Designing a nanobody against a DUF1653 domain-containing protein

The target is a DUF1653 domain-containing protein from Parabacteroides goldsteinii: MKHTKEQIEEIRNLLLERELADRVLSSTKTKGKYYLVLNVARDTLNPKGERSIIYIALFGNYDIWVMPEDVFYGSRKVDGINYPMFDYAIEDDEAMDAILSWYDYNKERNNLGDNDDNLKQSW

The starting nanobody, numbered sequentially along the chain: EVQLVESGGGLVQAGGSLRLFCAASGFTVSDYVIAWLRQAPGKRREWVALITSSGNAYYADSVKDRFTISRDNAKNTVSLQMNSLKPEDTAIYFCARDYVVRGALWGQGTQVTVSS

The two are predicted to dock like this:
Amino acid sequence: MKHTKEQIEEIRNLLLERELADRVLSSTKTKGKYYLVLNVARDTLNPKGERSIIYIALFGNYDIWVMPEDVFYGSRKVDGINYPMFDYAIEDDEAMDAILSWYDYNKERNNLGDNDDNLKQSW
Amino acid sequence: EVQLVESGGGLVQAGGSLRLFCAASGFTVSDYVIAWLRQAPGKRREWVALITSSGNAYYADSVKDRFTISRDNAKNTVSLQMNSLKPEDTAIYFCARDYVVRGALWGQGTQVTVSS
Repeated sequence: MKHTKEQIEEIRNLLLERELADRVLSSTKTKGKYYLVLNVARDTLNPKGERSIIYIALFGNYDIWVMPEDVFYGSRKVDGINYPMFDYAIEDDEAMDAILSWYDYNKERNNLGDNDDNLKQSW
Repeated sequence: EVQLVESGGGLVQAGGSLRLFCAASGFTVSDYVIAWLRQAPGKRREWVALITSSGNAYYADSVKDRFTISRDNAKNTVSLQMNSLKPEDTAIYFCARDYVVRGALWGQGTQVTVSS
């Protein structure tokens, strides 16, 4: 853990207060992998069709992913056992640590100044 | 104005059944994910069941095969049929629109109490 218990409890309480707790997820496939739901989107080529959940990985390069609604809310079968795609992780201290690390990452990027090479790599 | 209103809560004995209703106004329920969540005293709010815009239903393991979510597009309502109720199902039940995204819409909740 890179952050103190006080920092972890502070961010957890902020997320609860802002009604954002349901957006914090853990992978049921891979221990220690956490995600944050950003939004839901429609497809311009199929606007009445299935929507997709937009979410960010709270690890690695912080990639943004999309997943169809029915996949996101559904389950997968592993060795005969059904698992949801995600568990809710608001009570997980490692998830809070991952959110704080993502905040730190964004702060470092924003504090690099107005360098065009850094901006191009951020996009 | 957009809103969700829950109804149908009450007191029921263990093994009994209850049906909750979620009435939507200001939007069409079939365009969104509508979910039932519940919160017991001293516990965090937890997801129970949801129906996606495609009409597919998904359930938490704790209620699977006992609860059935359904949608009535003509009445613009979503309902939760709860069978074989247990004391641990005691909670305030909320319906919500798109509860995992910013700007989720919540009802005020309806109390379900299951006595032994």

Nothing here is measured; the structures and the effects are all computed predictions.

The first trial combines S54N in CDR2 with D98T in CDR3, and the predicted effect is strongly negative. In the starting binder, Ser54 hydrogen-bonds to target Asp70, and Asp98 forms a salt bridge with target Arg51. The variant cannot be placed reliably on the target. Threonine has no charge to sustain the salt bridge, a plausible cause, but the two changes are not separated. The starting sequence remains the working design.

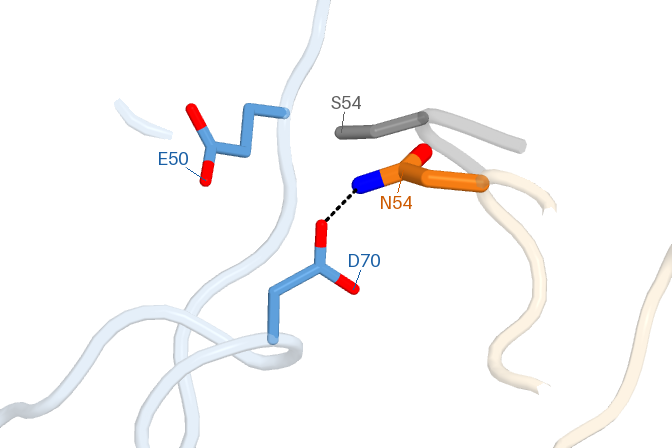
S54N near target Glu50 and Asp70, with the old side chain in gray, the new one in orange and target residues in blue. In every panel, a dashed line is a polar contact in that particular model; the text follows the consensus of the predictions, so the two can differ.

N56F, in CDR2, has a negative predicted effect. Binder Asn56 rests against target Asp70 and hydrogen-bonds to it. No dependable binding mode emerges for the variant, perhaps because a phenyl ring offers that carboxylate no donor.

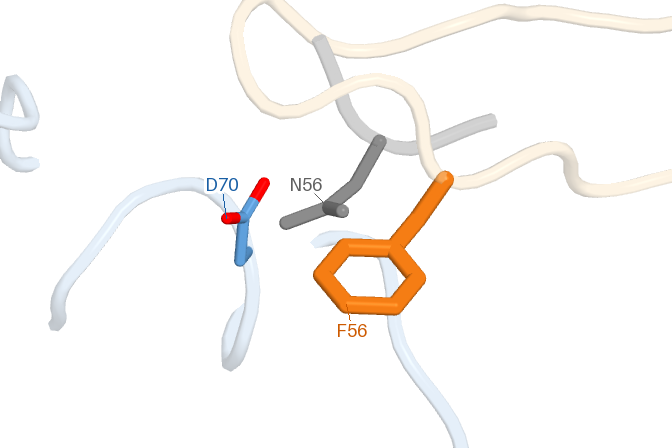
N56F beside target Asp70.

Next comes D31E/Y58A, spanning CDR1 and CDR2, with a strongly negative prediction. Binder Asp31 makes a backbone hydrogen bond to target Arg42, which glutamate could in principle keep. Binder Tyr58 lies across target Asp70, Tyr73 and Gly74 and hydrogen-bonds to Asp70. Losing the ring looks like the likelier culprit, though the changes come together and the new complex is uncertain.

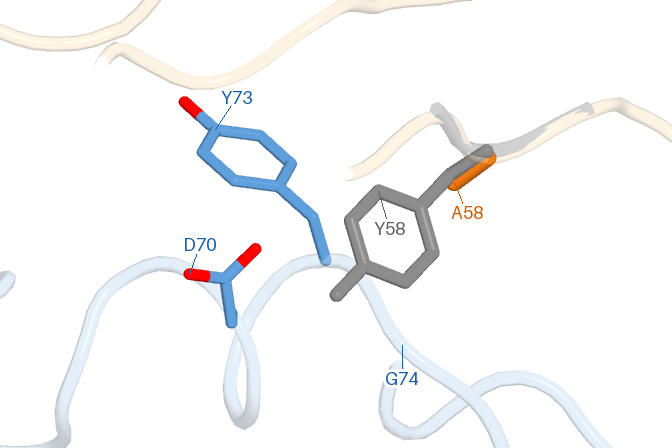
Y58A laid onto the earlier design's pose, with target Asp70, Tyr73 and Gly74.

For Y58W alone, the predicted effect is strongly negative. The tyrosine's contacts with target Asp70, Tyr73 and Gly74 give way to an unresolved interface. Being aromatic is evidently not enough, and the larger indole may not fit this surface.

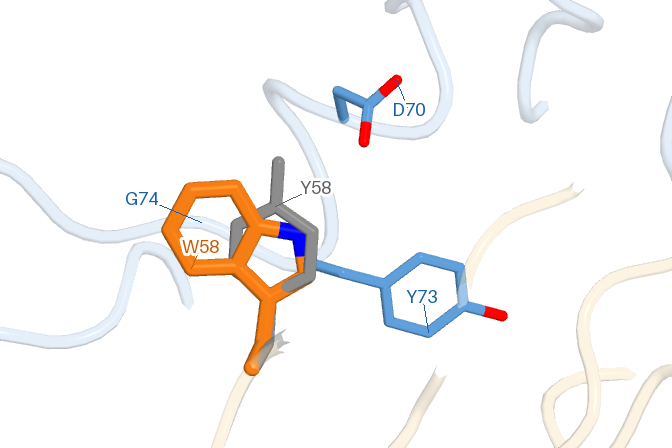
Y58W superimposed on the earlier design's pose, near target Asp70, Tyr73 and Gly74.

The CDR2 pair S54L/Y58R comes out about neutral. Binder Leu54 trades the serine's hydrogen bond for packing against target Glu50 and Asp70. Binder Arg58 lets go of target Asp70 but still covers Tyr73 and Gly74, and it bonds to the Tyr73 backbone. Elsewhere, binder Arg45 gains a salt bridge to target Glu19, while binder Val100 leaves target Val37. Gains and losses may cancel, and the pair is not kept.

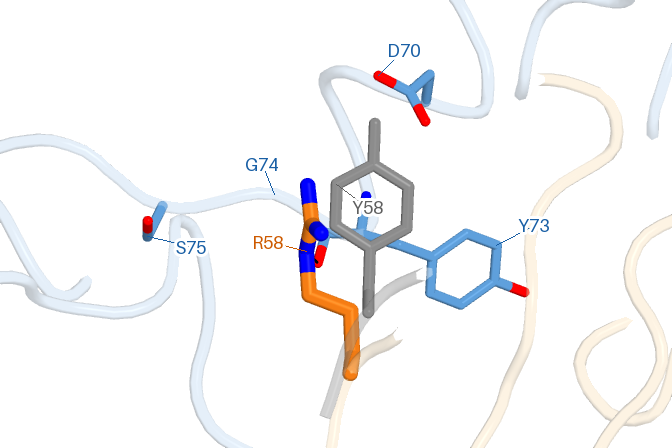
Y58R among target Asp70, Tyr73, Gly74 and Ser75.

V100I adds one carbon in CDR3, and the predicted effect is positive. Binder Val100 touches target Val37, Phe72 and Tyr73; isoleucine keeps the first two and meets Arg23 in place of Tyr73. The longer branch probably fills this largely hydrophobic patch better. The salt bridge from binder Arg45 to target Glu19 also appears, and binder Arg102 settles near target Arg18 and Leu20. V100I enters the working design.

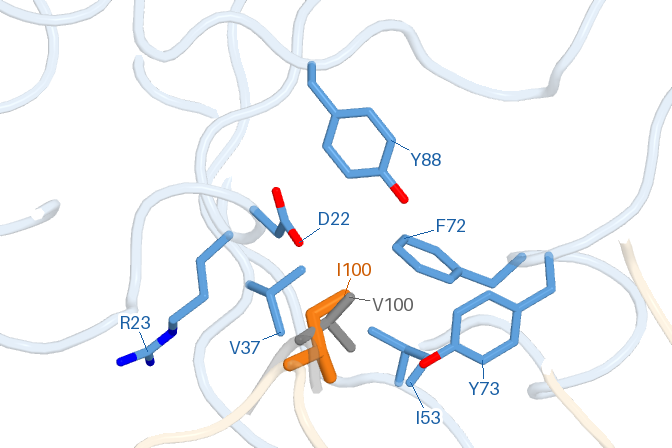
V100I surrounded by target residues including Arg23, Val37, Phe72 and Tyr73.

On this new background, N56F gives a strongly negative prediction. It again removes the hydrogen bond between binder Asn56 and target Asp70, and again the complex is poorly defined. Both results suggest that a small polar side chain suits this spot better than a bulky nonpolar one.

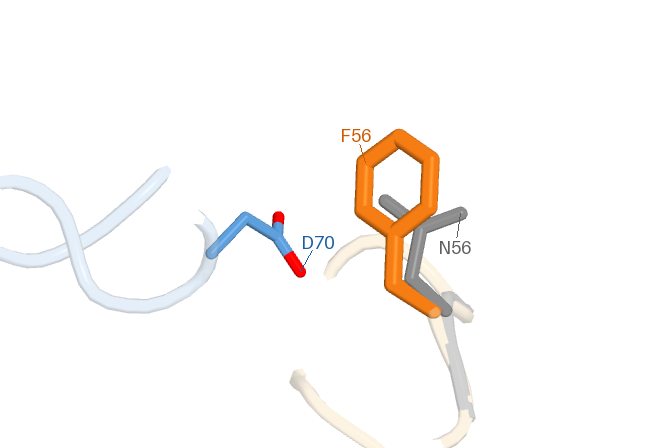
N56F laid onto the earlier design's pose, next to target Asp70.

With L50N/I100G, in CDR2 and CDR3, the predicted effect is strongly negative. Binder Leu50 sits against target Tyr73, which asparagine only grazes. Binder Gly100 makes a backbone hydrogen bond to target Asp22 but gives up the isoleucine's contacts with target Arg23, Val37 and Phe72. Both changes strip away nonpolar surface, so either or both could be responsible.

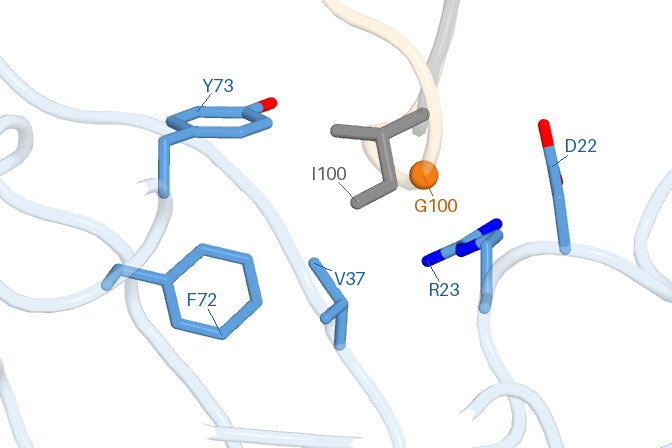
I100G with target Asp22, Arg23, Val37, Phe72 and Tyr73.

The prediction for Y58K is negative. Lysine still lies along target Tyr73 and Gly74, but despite its charge it keeps none of the tyrosine's contacts with target Asp70. Binder Arg45 and Trp106 also lose their links to target Glu19. A flexible chain seems to cover this surface less well than a ring. Arginine fares better in the earlier trial, but it has an added backbone bond and comes with S54L.

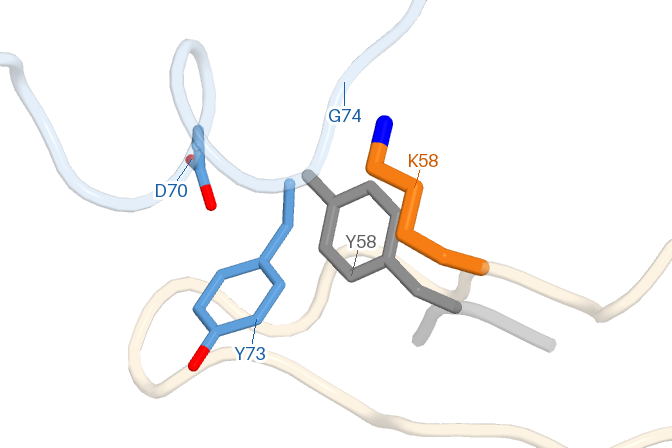
Y58K against target Asp70, Tyr73 and Gly74.

V33M/R102P alters CDR1 and CDR3, and its predicted effect is positive. Binder residue 33 touches target Tyr73 as either valine or methionine. Binder Arg102 contacts target Leu20 and Trp123 but sits near the like charge of target Arg18, whereas proline rests on target Arg23 and Asn39. Relieving that repulsion and stiffening the loop could both help, and binder Ile100 gains a backbone hydrogen bond to target Arg23. Neither change can take sole credit, and both join the working design.

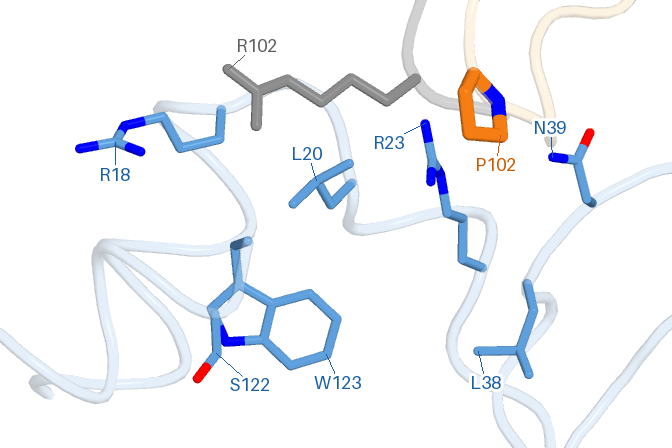
R102P with target residues including Arg18, Leu20, Arg23, Asn39 and Trp123.

For L50P/S54Y, the prediction is strongly negative. Binder Pro50 still touches target Tyr73, while binder Tyr54 exchanges the hydrogen bond to target Asp70 for contact with target Gly49 and Glu50. These contacts do not explain so large a drop, since the neutral S54L/Y58R loses the same bond. Proline may disturb the strand at the start of CDR2, but that is a guess.

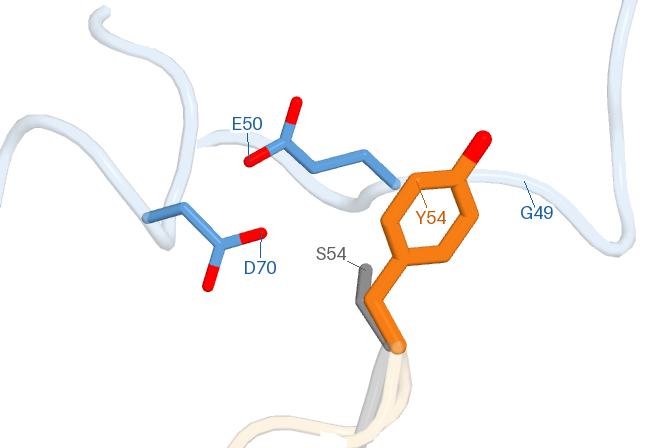
S54Y near target Gly49, Glu50 and Asp70.

D31S/D98N replaces two aspartates, with a strongly negative predicted effect. In the working design, Asp31 bonds through its backbone to target Arg42 and Asp98 pairs with target Arg51; the variant finds no convincing placement. Both trials that neutralize binder Asp98 fare badly, which points to the salt bridge, although each carries a second change.

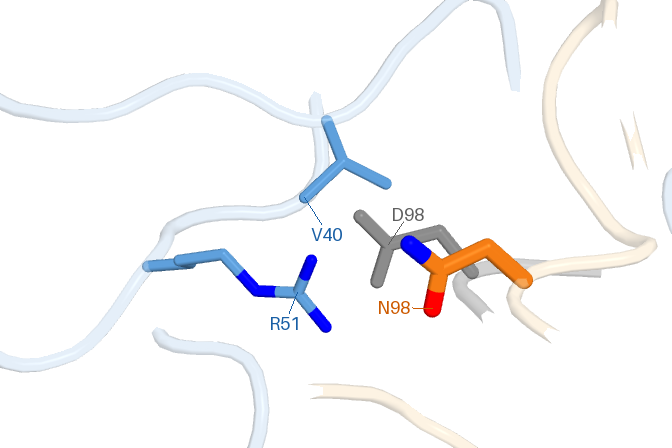
D98N beside target Val40 and Arg51.

Y58F/V101Y has a positive predicted effect. Binder Phe58 keeps the ring's packing on target Asp70, Tyr73 and Gly74 without the hydrogen bonds. In CDR3, Val101 touches target Asn39 and Val40, whereas tyrosine reaches target Val37, Val40 and Ile53 and hydrogen-bonds to target Glu69 and Tyr73. A ring tipped with a hydroxyl seems well matched to these nonpolar strand residues and their polar neighbours. Both changes are carried forward.

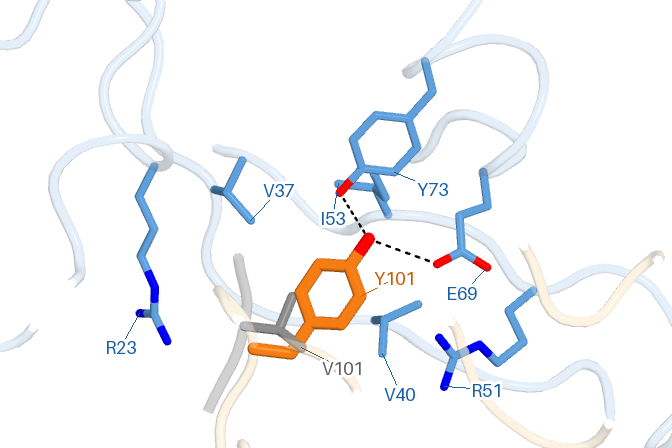
V101Y among target residues including Val37, Val40, Ile53, Glu69 and Tyr73.

With F58I, the predicted effect is negative. Isoleucine retains target Tyr73 but misses Asp70 and Gly74, probably because a branched side chain cannot span them as a flat ring does. Binder Asn56 also loses its bond to target Asp70, and binder Asp31 its salt bridge to target Lys48.

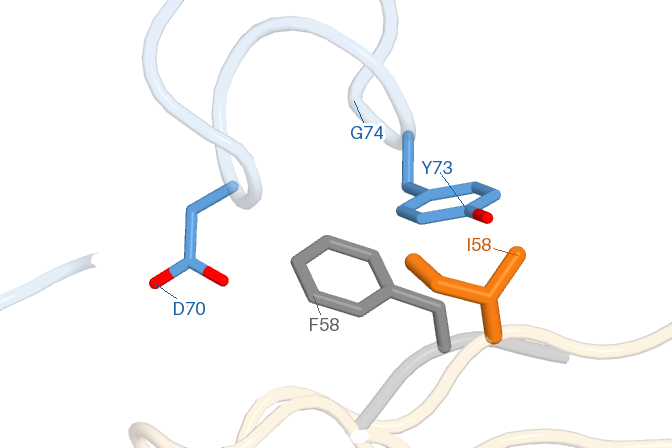
F58I facing target Asp70, Tyr73 and Gly74.

F58Y restores the original residue, and the prediction is essentially unchanged. The hydrogen bonds to target Asp70 return on top of the same packing, so the ring appears to matter more than the hydroxyl. This also isolates V101Y as the likely source of the gain from Y58F/V101Y. The working design keeps Phe58.

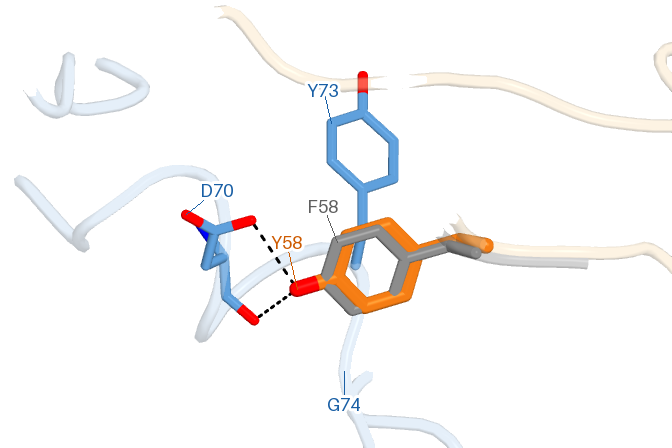
F58Y alongside target Asp70, Tyr73 and Gly74.

For F58D/I100Y, the predicted effect is strongly negative. Aspartate replaces the ring beside target Asp70 with a like charge, and tyrosine may crowd the space where binder Ile100 meets target Asp22 and Val37. Without a trustworthy structure for the variant, both explanations remain tentative.

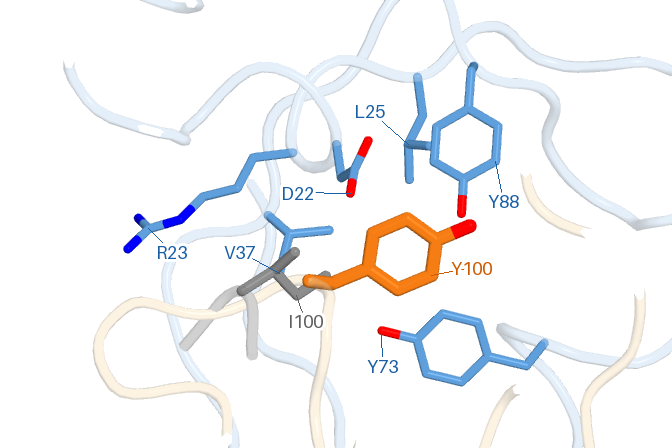
I100Y with target residues including Asp22, Arg23, Val37 and Tyr73.

The best design overall is V33M/Y58F/V100I/V101Y/R102P, with a confidently modelled interface and a strongly positive predicted effect relative to the start: EVQLVESGGGLVQAGGSLRLFCAASGFTVSDYMIAWLRQAPGKRREWVALITSSGNAFYADSVKDRFTISRDNAKNTVSLQMNSLKPEDTAIYFCARDYIYPGALWGQGTQVTVSS

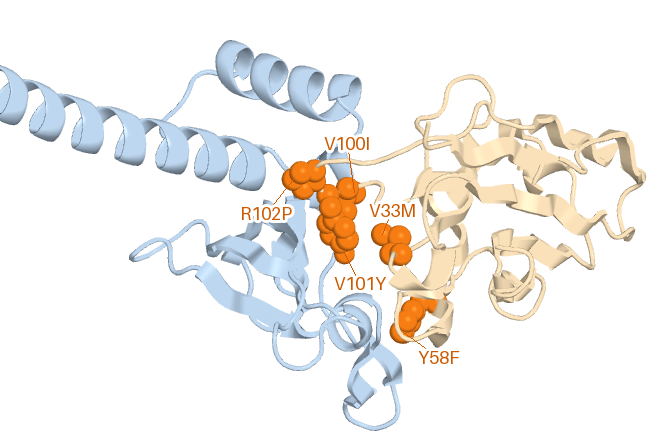
The whole final complex, with the target in pale blue, the binder in pale orange and the side chains that differ from the start as orange spheres.

Against this target, the predictions favor a CDR3 that covers the nonpolar patch around target Val37, Val40 and Ile53. That means isoleucine at binder position 100 and tyrosine at 101, which also bonds to target Glu69 and Tyr73. Binder Pro102 and Met33 are favored as a pair, and binder Asp98 looks worth keeping opposite target Arg51. In CDR2, they favor phenylalanine or tyrosine at 58, leucine at 50 against target Tyr73, and small hydrogen-bonding residues at 52, 54 and 56 around target Asp70, with the clearest evidence for Asn56. Binder Arg44 and Arg45 add framework salt bridges to target Asp22 and Glu19, though no trial tests them.

The predictions argue against phenylalanine at binder position 56 and against tryptophan, lysine or isoleucine at 58. On the weaker evidence of paired changes, they also discourage neutralizing 98, alanine or aspartate at 58, glycine or tyrosine at 100, and asparagine or proline at 50.